User: The target is a DUF3791 domain-containing protein from Prevotellaceae.

Target sequence: MDLTHNIIEYVNCCVGAFANRFKLTLAQSYAYLRRFKGIDFLIDCYAAEHTLSIEDVVEDIMLLCQKNGGRVGC

Starting antibody Fv, numbered sequentially along each chain: VH: QITLKESGPTLVKPTQTLTLTCSFSGFSLSTFDMGVGWIRQPPGKALEWLALISRNVAKIHTTSLKTRLTISKDTSKNQVVLTMTNMDPVDTATYYCARVSLWGGNFAASIQIWGQGTTVTVSS VL: ELVLTQPPSVSAAPGQKVTISCSGSSSRIAKLPISWYQQLPGTAPKLLIYDNNKRPSGIPDRFSGSKSGTSATLGITGLQTGDEADYYCGTFERVDYAVVFGGGTELTVL

Co-folded model of the target and the binder:
């Protein structure tokens, strides 16, 4: 199993957890995270983020997206 | 054994461009778990974080510096380069490069090893 | 905005214990590990404590760290004149890929 596959699975897991936390559909969660650079962050920072609890990752991507103009979690 | 060393000019005039090179050994930026950070310290003042570069990420910390700072790397030479344009006397400081552990294990989220620093004076 | 606040200076006699505080401006600090750096006069900083309370190899156990909520403390026992230095707390804010430093504390050993 290559690293790209692991990152894709990880991103999908985080998109789902974010959707659950903020009561979004999966499509809404993905679109929001893509628009406000949450997906880019998870890919770029996989080394650090994948070692955290899912709750901590959801908080990180919430804050990252807010810094880029997103309003979820405000 | 991990070492980092800063090199570049020690005196620049206002408006000139400063280029600093961090040469390091004992680790590589080809892995996901390490980064090189730049920190400065004006004489008698606190440490100020400037920038981080890793395998995947290059990030300038402050908005006020984004138009003046560039950070780049040459992974094969174990070098990182910081360039700062339009230098001003308030930029007079000792500049450090340092290894940052990004991994969630030992030393995670900390500056593990610092270079010796290079003092840059900006004066007319 | 994430800010770490330290006292500007502390002092104590050789052999005594001192503590240096590091107070965070935000509940975010509770979620981030704290590190401590020692800067001896005229030298680069070095890592003293990481992950709130862990010591790198070569750091004596008279240096200790703790964290409660948004506040962290560096403890130094058995003070020596060689401990006279500036001490900085710091935390790595993952979403900014940046270390936030405290303002530093000058320790004087009298």
């Amino acid at each position: 199993m290559d690293l790209t596959h692991n990152i894709i699975e990880y991103v999908n897991c985080c998109v789902g957890a974010f959707a659950n936390r903020f009561k979004l559909t999966l499509a809404q969660s993905y679109a929001y995270l893509r628009r406000f650079k949450g997906i880019d962050f998870l890919i770029d920072c996989y080394a650090a983020e994948h070692t955290l609890s899912i709750e901590d990752v959801v908080e990180d991507i919430m804050l990252l997206c807010q810094k880029n103009g997103g309003r979820v979690g405000c | 054994q991990i070492t980092l060393k800063e090199s570049g000019p020690t005196l620049v005039k206002p408006t000139q461009t400063l280029t600093l090179t961090c040469s390091f050994s004992g680790f590589s930026l080809s892995t996901f778990d390490m980064g090189v950070g730049w920190i400065r310290q004006p004489p008698g003042k606190a440490l100020e974080w400037l920038a981080l570069i890793s395998r995947n990420v290059a990030k300038i910390h402050t908005t006020s510096l984004k138009t003046r700072l560039t950070i780049s790397k040459d992974t094969s030479k174990n070098q990182v380069v910081l360039t700062m344009t339009n230098m001003d006397p308030v930029d007079t400081a000792t500049y450090y490069c340092a290894r940052v552990s990004l991994w969630g294990g030992n030393f995670a989220a900390s500056i593990q090893i610092w270079g010796q620093g290079t003092t840059v004076t900006v004066s007319s | 905005e994430l800010v770490l606040t330290q006292p500007p200076s502390v002092s104590a006699a050789p052999g005594q214990k001192v503590t240096i505080s590091c107070s965070g401006s935000s509940s975010r600090i509770a979620k981030l590990p704290i590190s401590w750096y020692q800067q001896l006069p005229g030298t680069a900083p070095k890592l003293l404590i990481y992950d709130n309370n862990k010591r790198p190899s070569g750091i004596p156990d008279r240096f200790s760290g703790s964290k409660s909520g948004t506040s962290a403390t560096l403890g130094i026992t058995g003070l020596q004149t060689g401990d006279e230095a500036d001490y900085y707390c710091g935390t790595f804010e993952r979403v900014d890929y940046a270390v936030v430093f405290g303002g530093g504390t000058e320790l004087t050993v009298l």

All structures and binding effects discussed here are predicted by computation rather than measured in a laboratory.

What does VH Val57Gly do?

Expert: It is expected to reduce affinity. VH Val57 in CDR-H2 rests against target Asp44, and glycine has no side chain to keep that contact. The starting design remains the parent sequence.

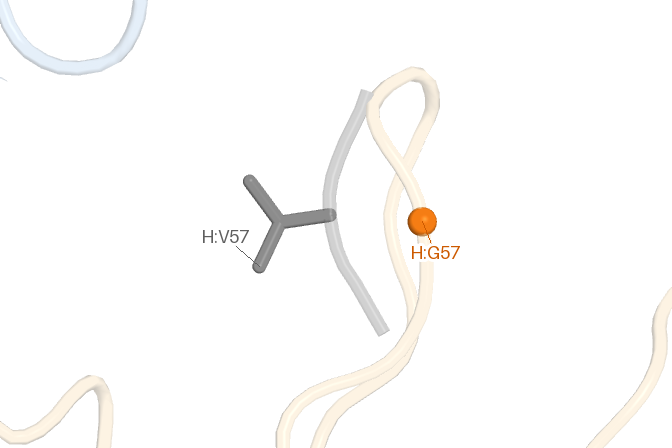
VH Val57Gly with the old binder laid onto the new pose, old side chain gray and new orange; target residues, blue in other close-ups, are too distant to draw. Here and below, any dashes link polar atoms that lie close in one sampled model; a bond that most other predictions lack is treated as absent in the text.

User: What about VL Val95Glu?

Expert: This variant scores far below the parent sequence. VL Val95 in CDR-L3 sits against target Asp60, Leu64 and Lys67. The variant cannot be placed reliably on the target, but a negative charge beside target Asp60 is a plausible problem.

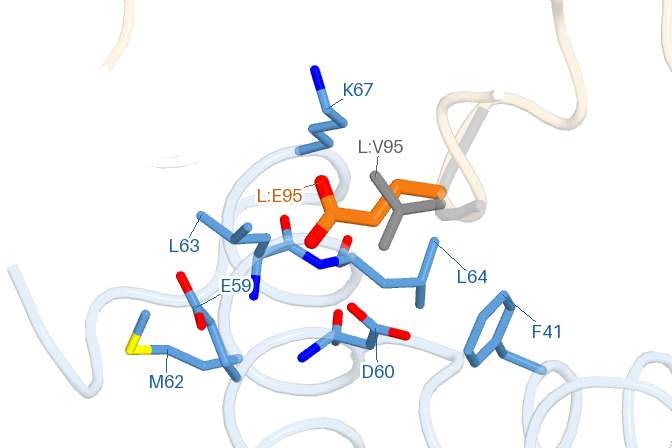
VL Val95Glu laid onto the earlier pose, near target Asp60, Leu64 and Lys67.

User: And VL Arg94Phe?

Expert: It is predicted to destabilize the complex severely. VL Arg94 in CDR-L3 forms salt bridges with target Glu49 and Asp60 and touches Leu52. Phenylalanine offers bulk without a charge to pair with those acids, and no dependable binding arrangement emerges.

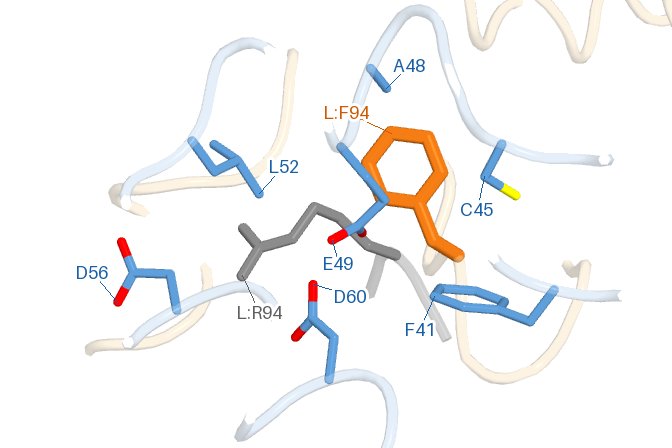
VL Arg94Phe with target Phe41, Glu49, Leu52 and Asp60.

User: How does VL Arg94Gly compare?

Expert: It also scores far below the parent sequence, with its placement uncertain. Glycine can supply neither arginine's salt bridges nor its packing, and it may loosen the loop.

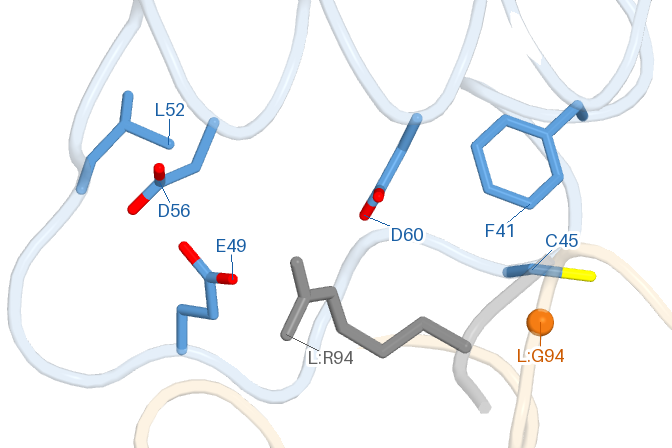
VL Arg94Gly with target Glu49, Leu52 and Asp60.

User: What happens with VL Lys31Asn + VL Asp96Ser?

Expert: The modelled interface deteriorates sharply. VL Lys31 in CDR-L1 only grazes target Asp56 and Glu59, while VL Asp96 in CDR-L3 forms a salt bridge with target Lys67. Both replacements remove a complementary charge, but their effects cannot be separated, and the new contacts are unresolved.

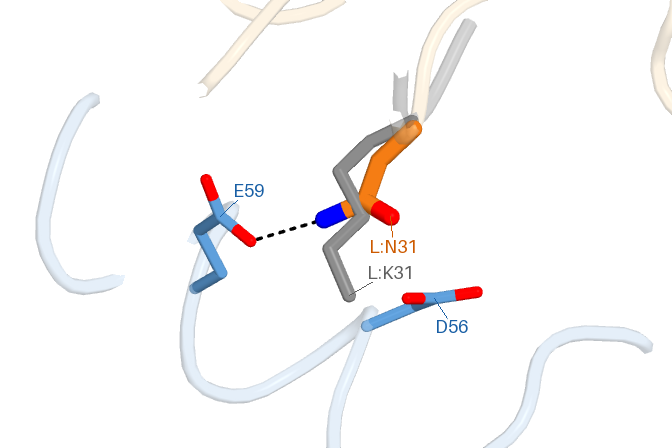
VL Lys31Asn with target Asp56 and Glu59.

User: What about VL Arg94Thr?

Expert: It is expected to reduce affinity greatly, and the predicted geometry is unreliable. An aromatic residue, a tiny one and a small polar one all fall short here, which suggests that target Glu49 and Asp60 call for arginine's reach and positive charge.

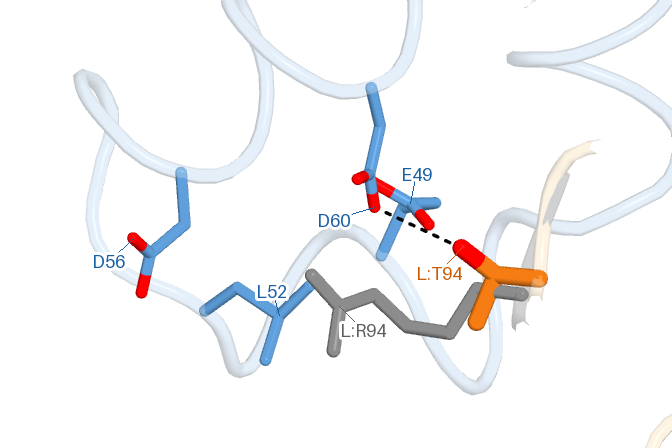
VL Arg94Thr with target Glu49, Leu52, Asp56 and Asp60.

User: And VL Arg28Val + VL Val95Arg?

Expert: The pair scores far below the parent sequence, which is still the starting design. VL Arg28 in CDR-L1 forms salt bridges with target Glu59 and Asp60 and leans on Leu63. Valine cannot pair with acids, and arginine may crowd the partly hydrophobic site of VL Val95. Either could be responsible, and the variant has no trustworthy pose to examine.

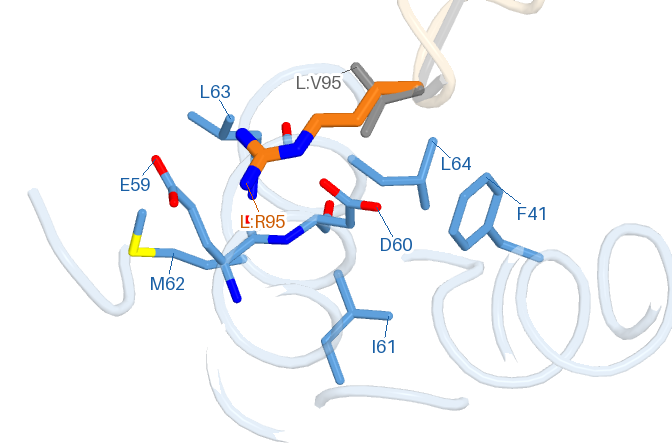
VL Val95Arg laid onto the earlier pose, near target Phe41, Asp60 and Leu64.

User: What does VH Trp103Gly do?

Expert: It is expected to enhance affinity and joins the parent sequence. VH Trp103 in CDR-H3 lies against target Ala47, His50 and Thr51, whereas glycine only brushes Ala47 and Ala48. The contacts do not explain the gain; perhaps removing the large ring lets the loop settle more comfortably.

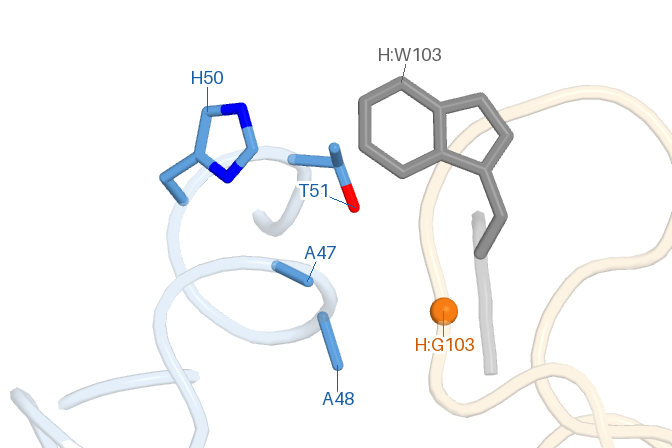
VH Trp103Gly with target Ala47, Ala48, His50 and Thr51.

User: How does VH Ile60Asn + VH Ala109Glu fare?

Expert: The modelled interface improves, and both replacements are carried forward. VH position 60 in CDR-H2 has no lasting target contact before or after. In CDR-H3, VH Glu109 reaches target Ala48, which the shorter alanine does not.

Elsewhere, VL Lys31 gains a salt bridge with target Glu59, and VL Arg94 and Val95 meet target Phe41. VH Asn56 loses its packing against target Asp44, as does VL Arg94 against target Leu52. The binder may be seated differently, but neither replacement can take the credit alone.

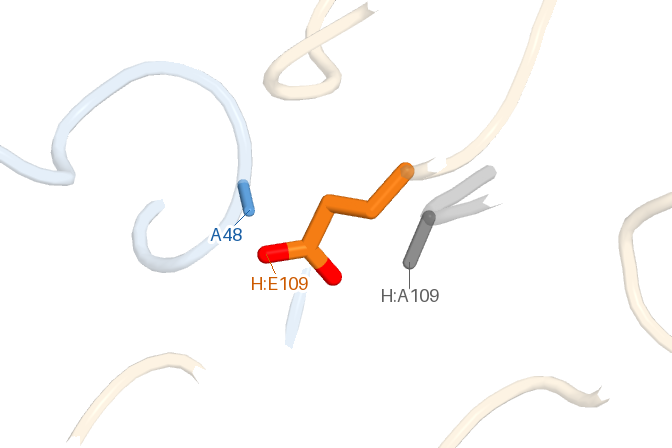
VH Ala109Glu with target Ala48.

User: What about VH Gly104Pro?

Expert: It is predicted to destabilize the complex substantially. VH Gly104 in CDR-H3 makes a backbone-to-backbone hydrogen bond with target Ala47. Proline, rigid and lacking an amide hydrogen, lies against target Thr51 instead. VH Glu109 also leaves target Ala48, and VL Tyr97 loses a hydrogen bond to target Asp44, so the disturbance appears to spread.

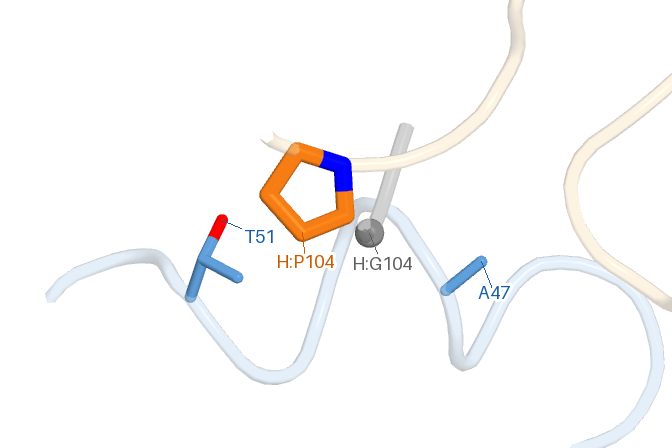
VH Gly104Pro with target Ala47 and Thr51.

User: And VH Gly104Ala?

Expert: This scores below the parent sequence. Alanine trades the bond with target Ala47 for packing and a backbone hydrogen bond at Thr51, and the same VH Glu109 and VL Tyr97 contacts disappear. Since even a methyl group does this, the loop probably depends on glycine's small size or backbone freedom.

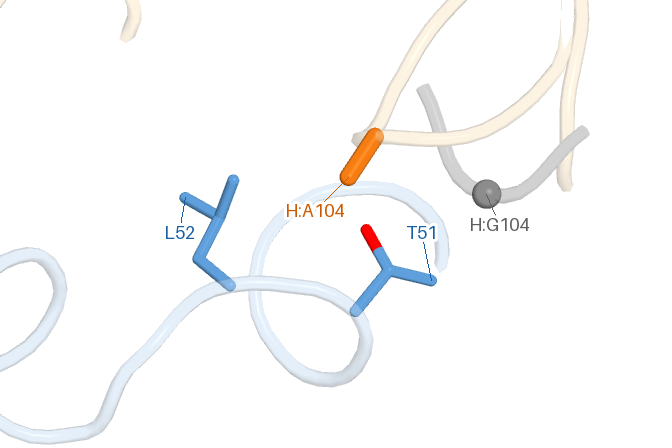
VH Gly104Ala with the old binder laid onto the new pose, near target Thr51 and Leu52.

User: What happens with VL Tyr97Pro?

Expert: The modelled interface deteriorates greatly. VL Tyr97 in CDR-L3 hydrogen-bonds to target Asp44 and packs against Asp44 and Cys45. Proline keeps none of this and may reshape the loop. Contacts gained elsewhere, including a hydrogen bond from VH Asn56 to target Asp44, do not appear to compensate.

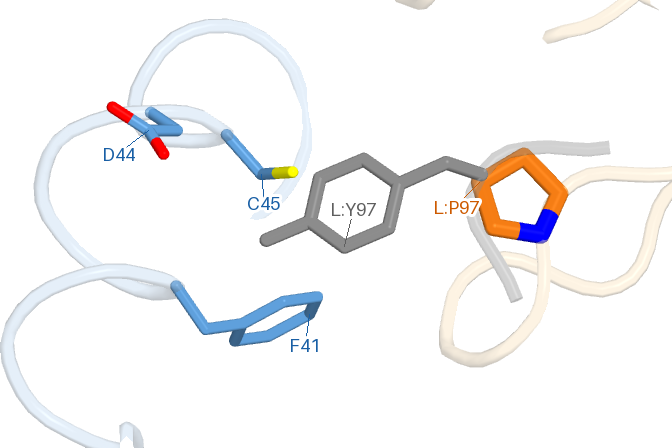
VL Tyr97Pro with target Phe41, Asp44 and Cys45.

User: How about VH Gly104Arg + VL Val95Lys?

Expert: Together they are expected to reduce affinity sharply. Long, charged side chains displace both the glycine bonded to target Ala47 and the valine nestled among target Phe41, Asp60, Leu64 and Lys67. Crowding at either site is plausible, but the modelled complex is too uncertain to tell.

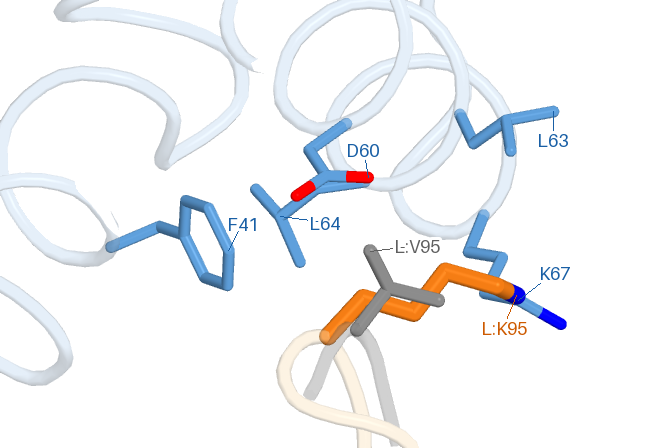
VL Val95Lys laid onto the earlier pose, near target Phe41, Asp60, Leu64 and Lys67.

User: What does VH Ser54His do?

Expert: It scores below the parent sequence. VH Ser54 in CDR-H2 has no consistent target contact, and histidine merely skims target Asp44. Meanwhile, VL Tyr97 loses its hydrogen bond and packing with that aspartate, and VH Glu109 leaves target Ala48. The ring seems to unsettle useful contacts while adding little.

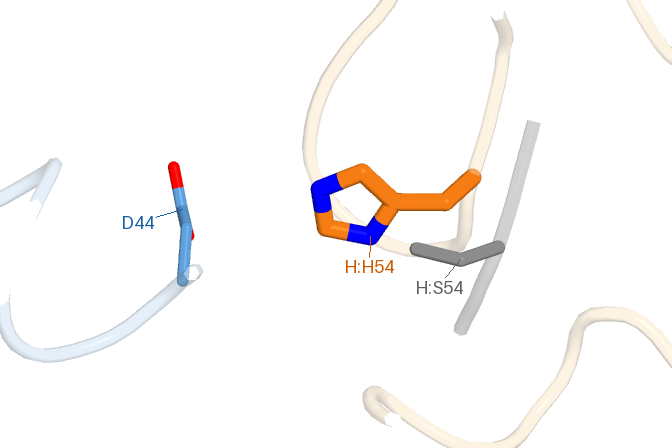
VH Ser54His with target Asp44.

User: And VH Arg55Trp?

Expert: It is predicted to stabilize the complex and enters the parent sequence. VH Arg55 in CDR-H2 does not steadily engage the target, whereas tryptophan lies against target Ile43 and Asp44 and hydrogen-bonds to the Asp44 backbone. Its broad ring, which carries a hydrogen-bond donor, appears to suit this helical surface.

VH Phe32 also gains packing with target Tyr46, VH Asp33 meets target Ala47, and VH Ser54 hydrogen-bonds to target Asp44. These gains apparently outweigh the losses, which include the bond between VH Gly104 and target Ala47.

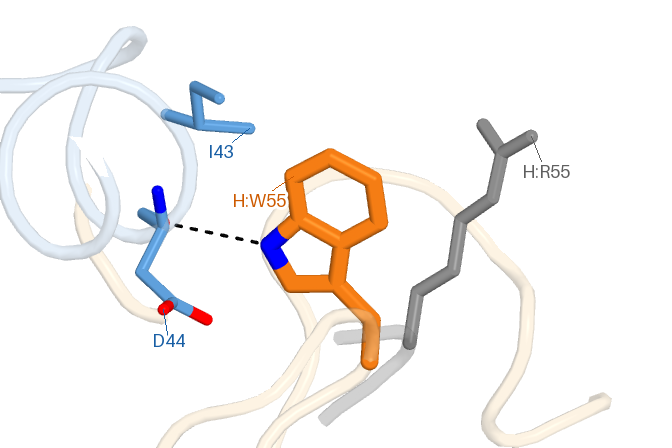
VH Arg55Trp with target Ile43 and Asp44.

User: How does VH Trp55Leu + VH Glu109Ala fare?

Expert: It scores far below the parent sequence. Leucine loses tryptophan's contacts with target Ile43 and Asp44, and alanine no longer reaches target Ala48. The hydrogen bond from VH Ser54 to target Asp44 goes too. Both smaller side chains may contribute, in unknown proportions.

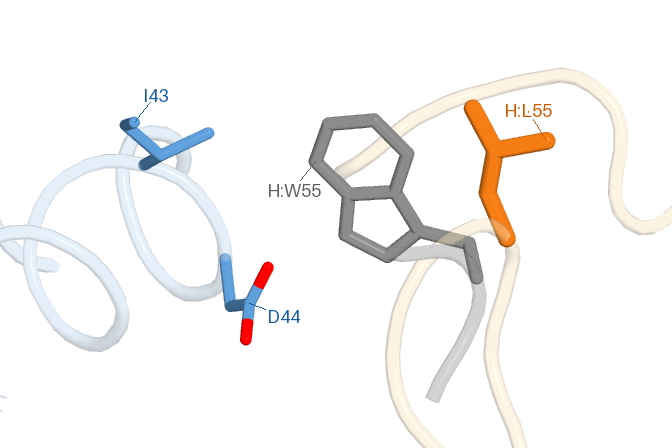
VH Trp55Leu with target Ile43 and Asp44.

User: What about VH Gly103Leu?

Expert: It is expected to reduce affinity, so glycine stays. Like glycine, leucine hardly touches target Ala47, but VH Ser54 and Trp55 lose their hydrogen bonds to target Asp44, although VL Tyr97 regains one. With tryptophan also disfavored here, bulk at this position may hinder the fit elsewhere.

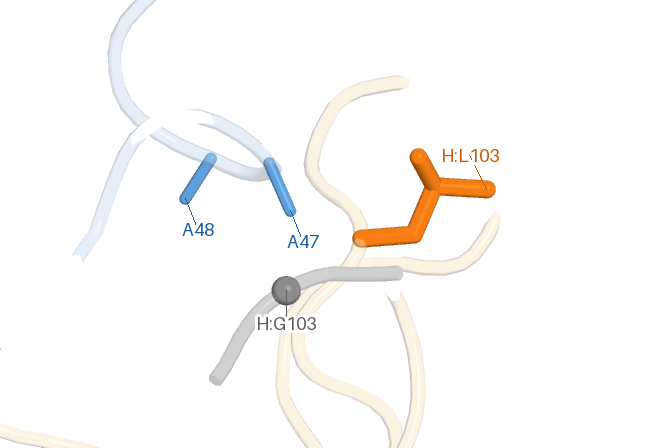
VH Gly103Leu with target Ala47 and Ala48.

User: Which design comes out best overall?

Expert: The one carrying VH Arg55Trp + VH Ile60Asn + VH Trp103Gly + VH Ala109Glu, with VL unchanged. It scores far above the starting design, and its interface is predicted with confidence.

Its sequence: VH: QITLKESGPTLVKPTQTLTLTCSFSGFSLSTFDMGVGWIRQPPGKALEWLALISWNVAKNHTTSLKTRLTISKDTSKNQVVLTMTNMDPVDTATYYCARVSLGGGNFAESIQIWGQGTTVTVSS VL: ELVLTQPPSVSAAPGQKVTISCSGSSSRIAKLPISWYQQLPGTAPKLLIYDNNKRPSGIPDRFSGSKSGTSATLGITGLQTGDEADYYCGTFERVDYAVVFGGGTELTVL

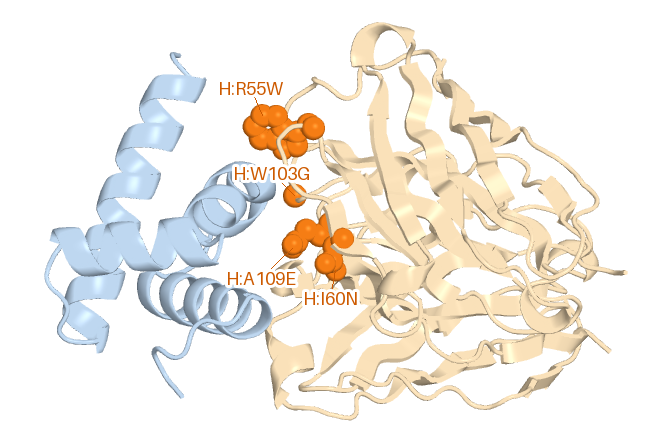
The whole final complex, with the target pale blue, the binder pale orange and side chains that differ from the start as orange spheres.

User: What does this target want from a binder?

Expert: On VL, the predictions favor positive charges facing the target's acidic patch. The clearest case is VL Arg94, paired with target Glu49 and Asp60. VL Arg28 and Lys31 also meet that patch, and VL Asp96 pairs with target Lys67, though the evidence for those three comes from combined replacements. Compact, hydrophobic VL Val95 suits target Phe41, Leu63 and Leu64, while aromatic VL Tyr97 covers target Phe41 and Cys45.

On VH, they favor tryptophan at 55 against target Ile43 and Asp44, a small hydrogen-bonding serine at 54, valine over glycine at 57, and glycines at 103 and 104. VH Glu109 adds contact with target Ala48, though its own contribution is not isolated.

The predictions argue against removing the charge of VL Arg94, putting long charged residues at VL 95, adding bulk at VH 54, 103 or 104, and introducing proline at VH 104 or VL 97.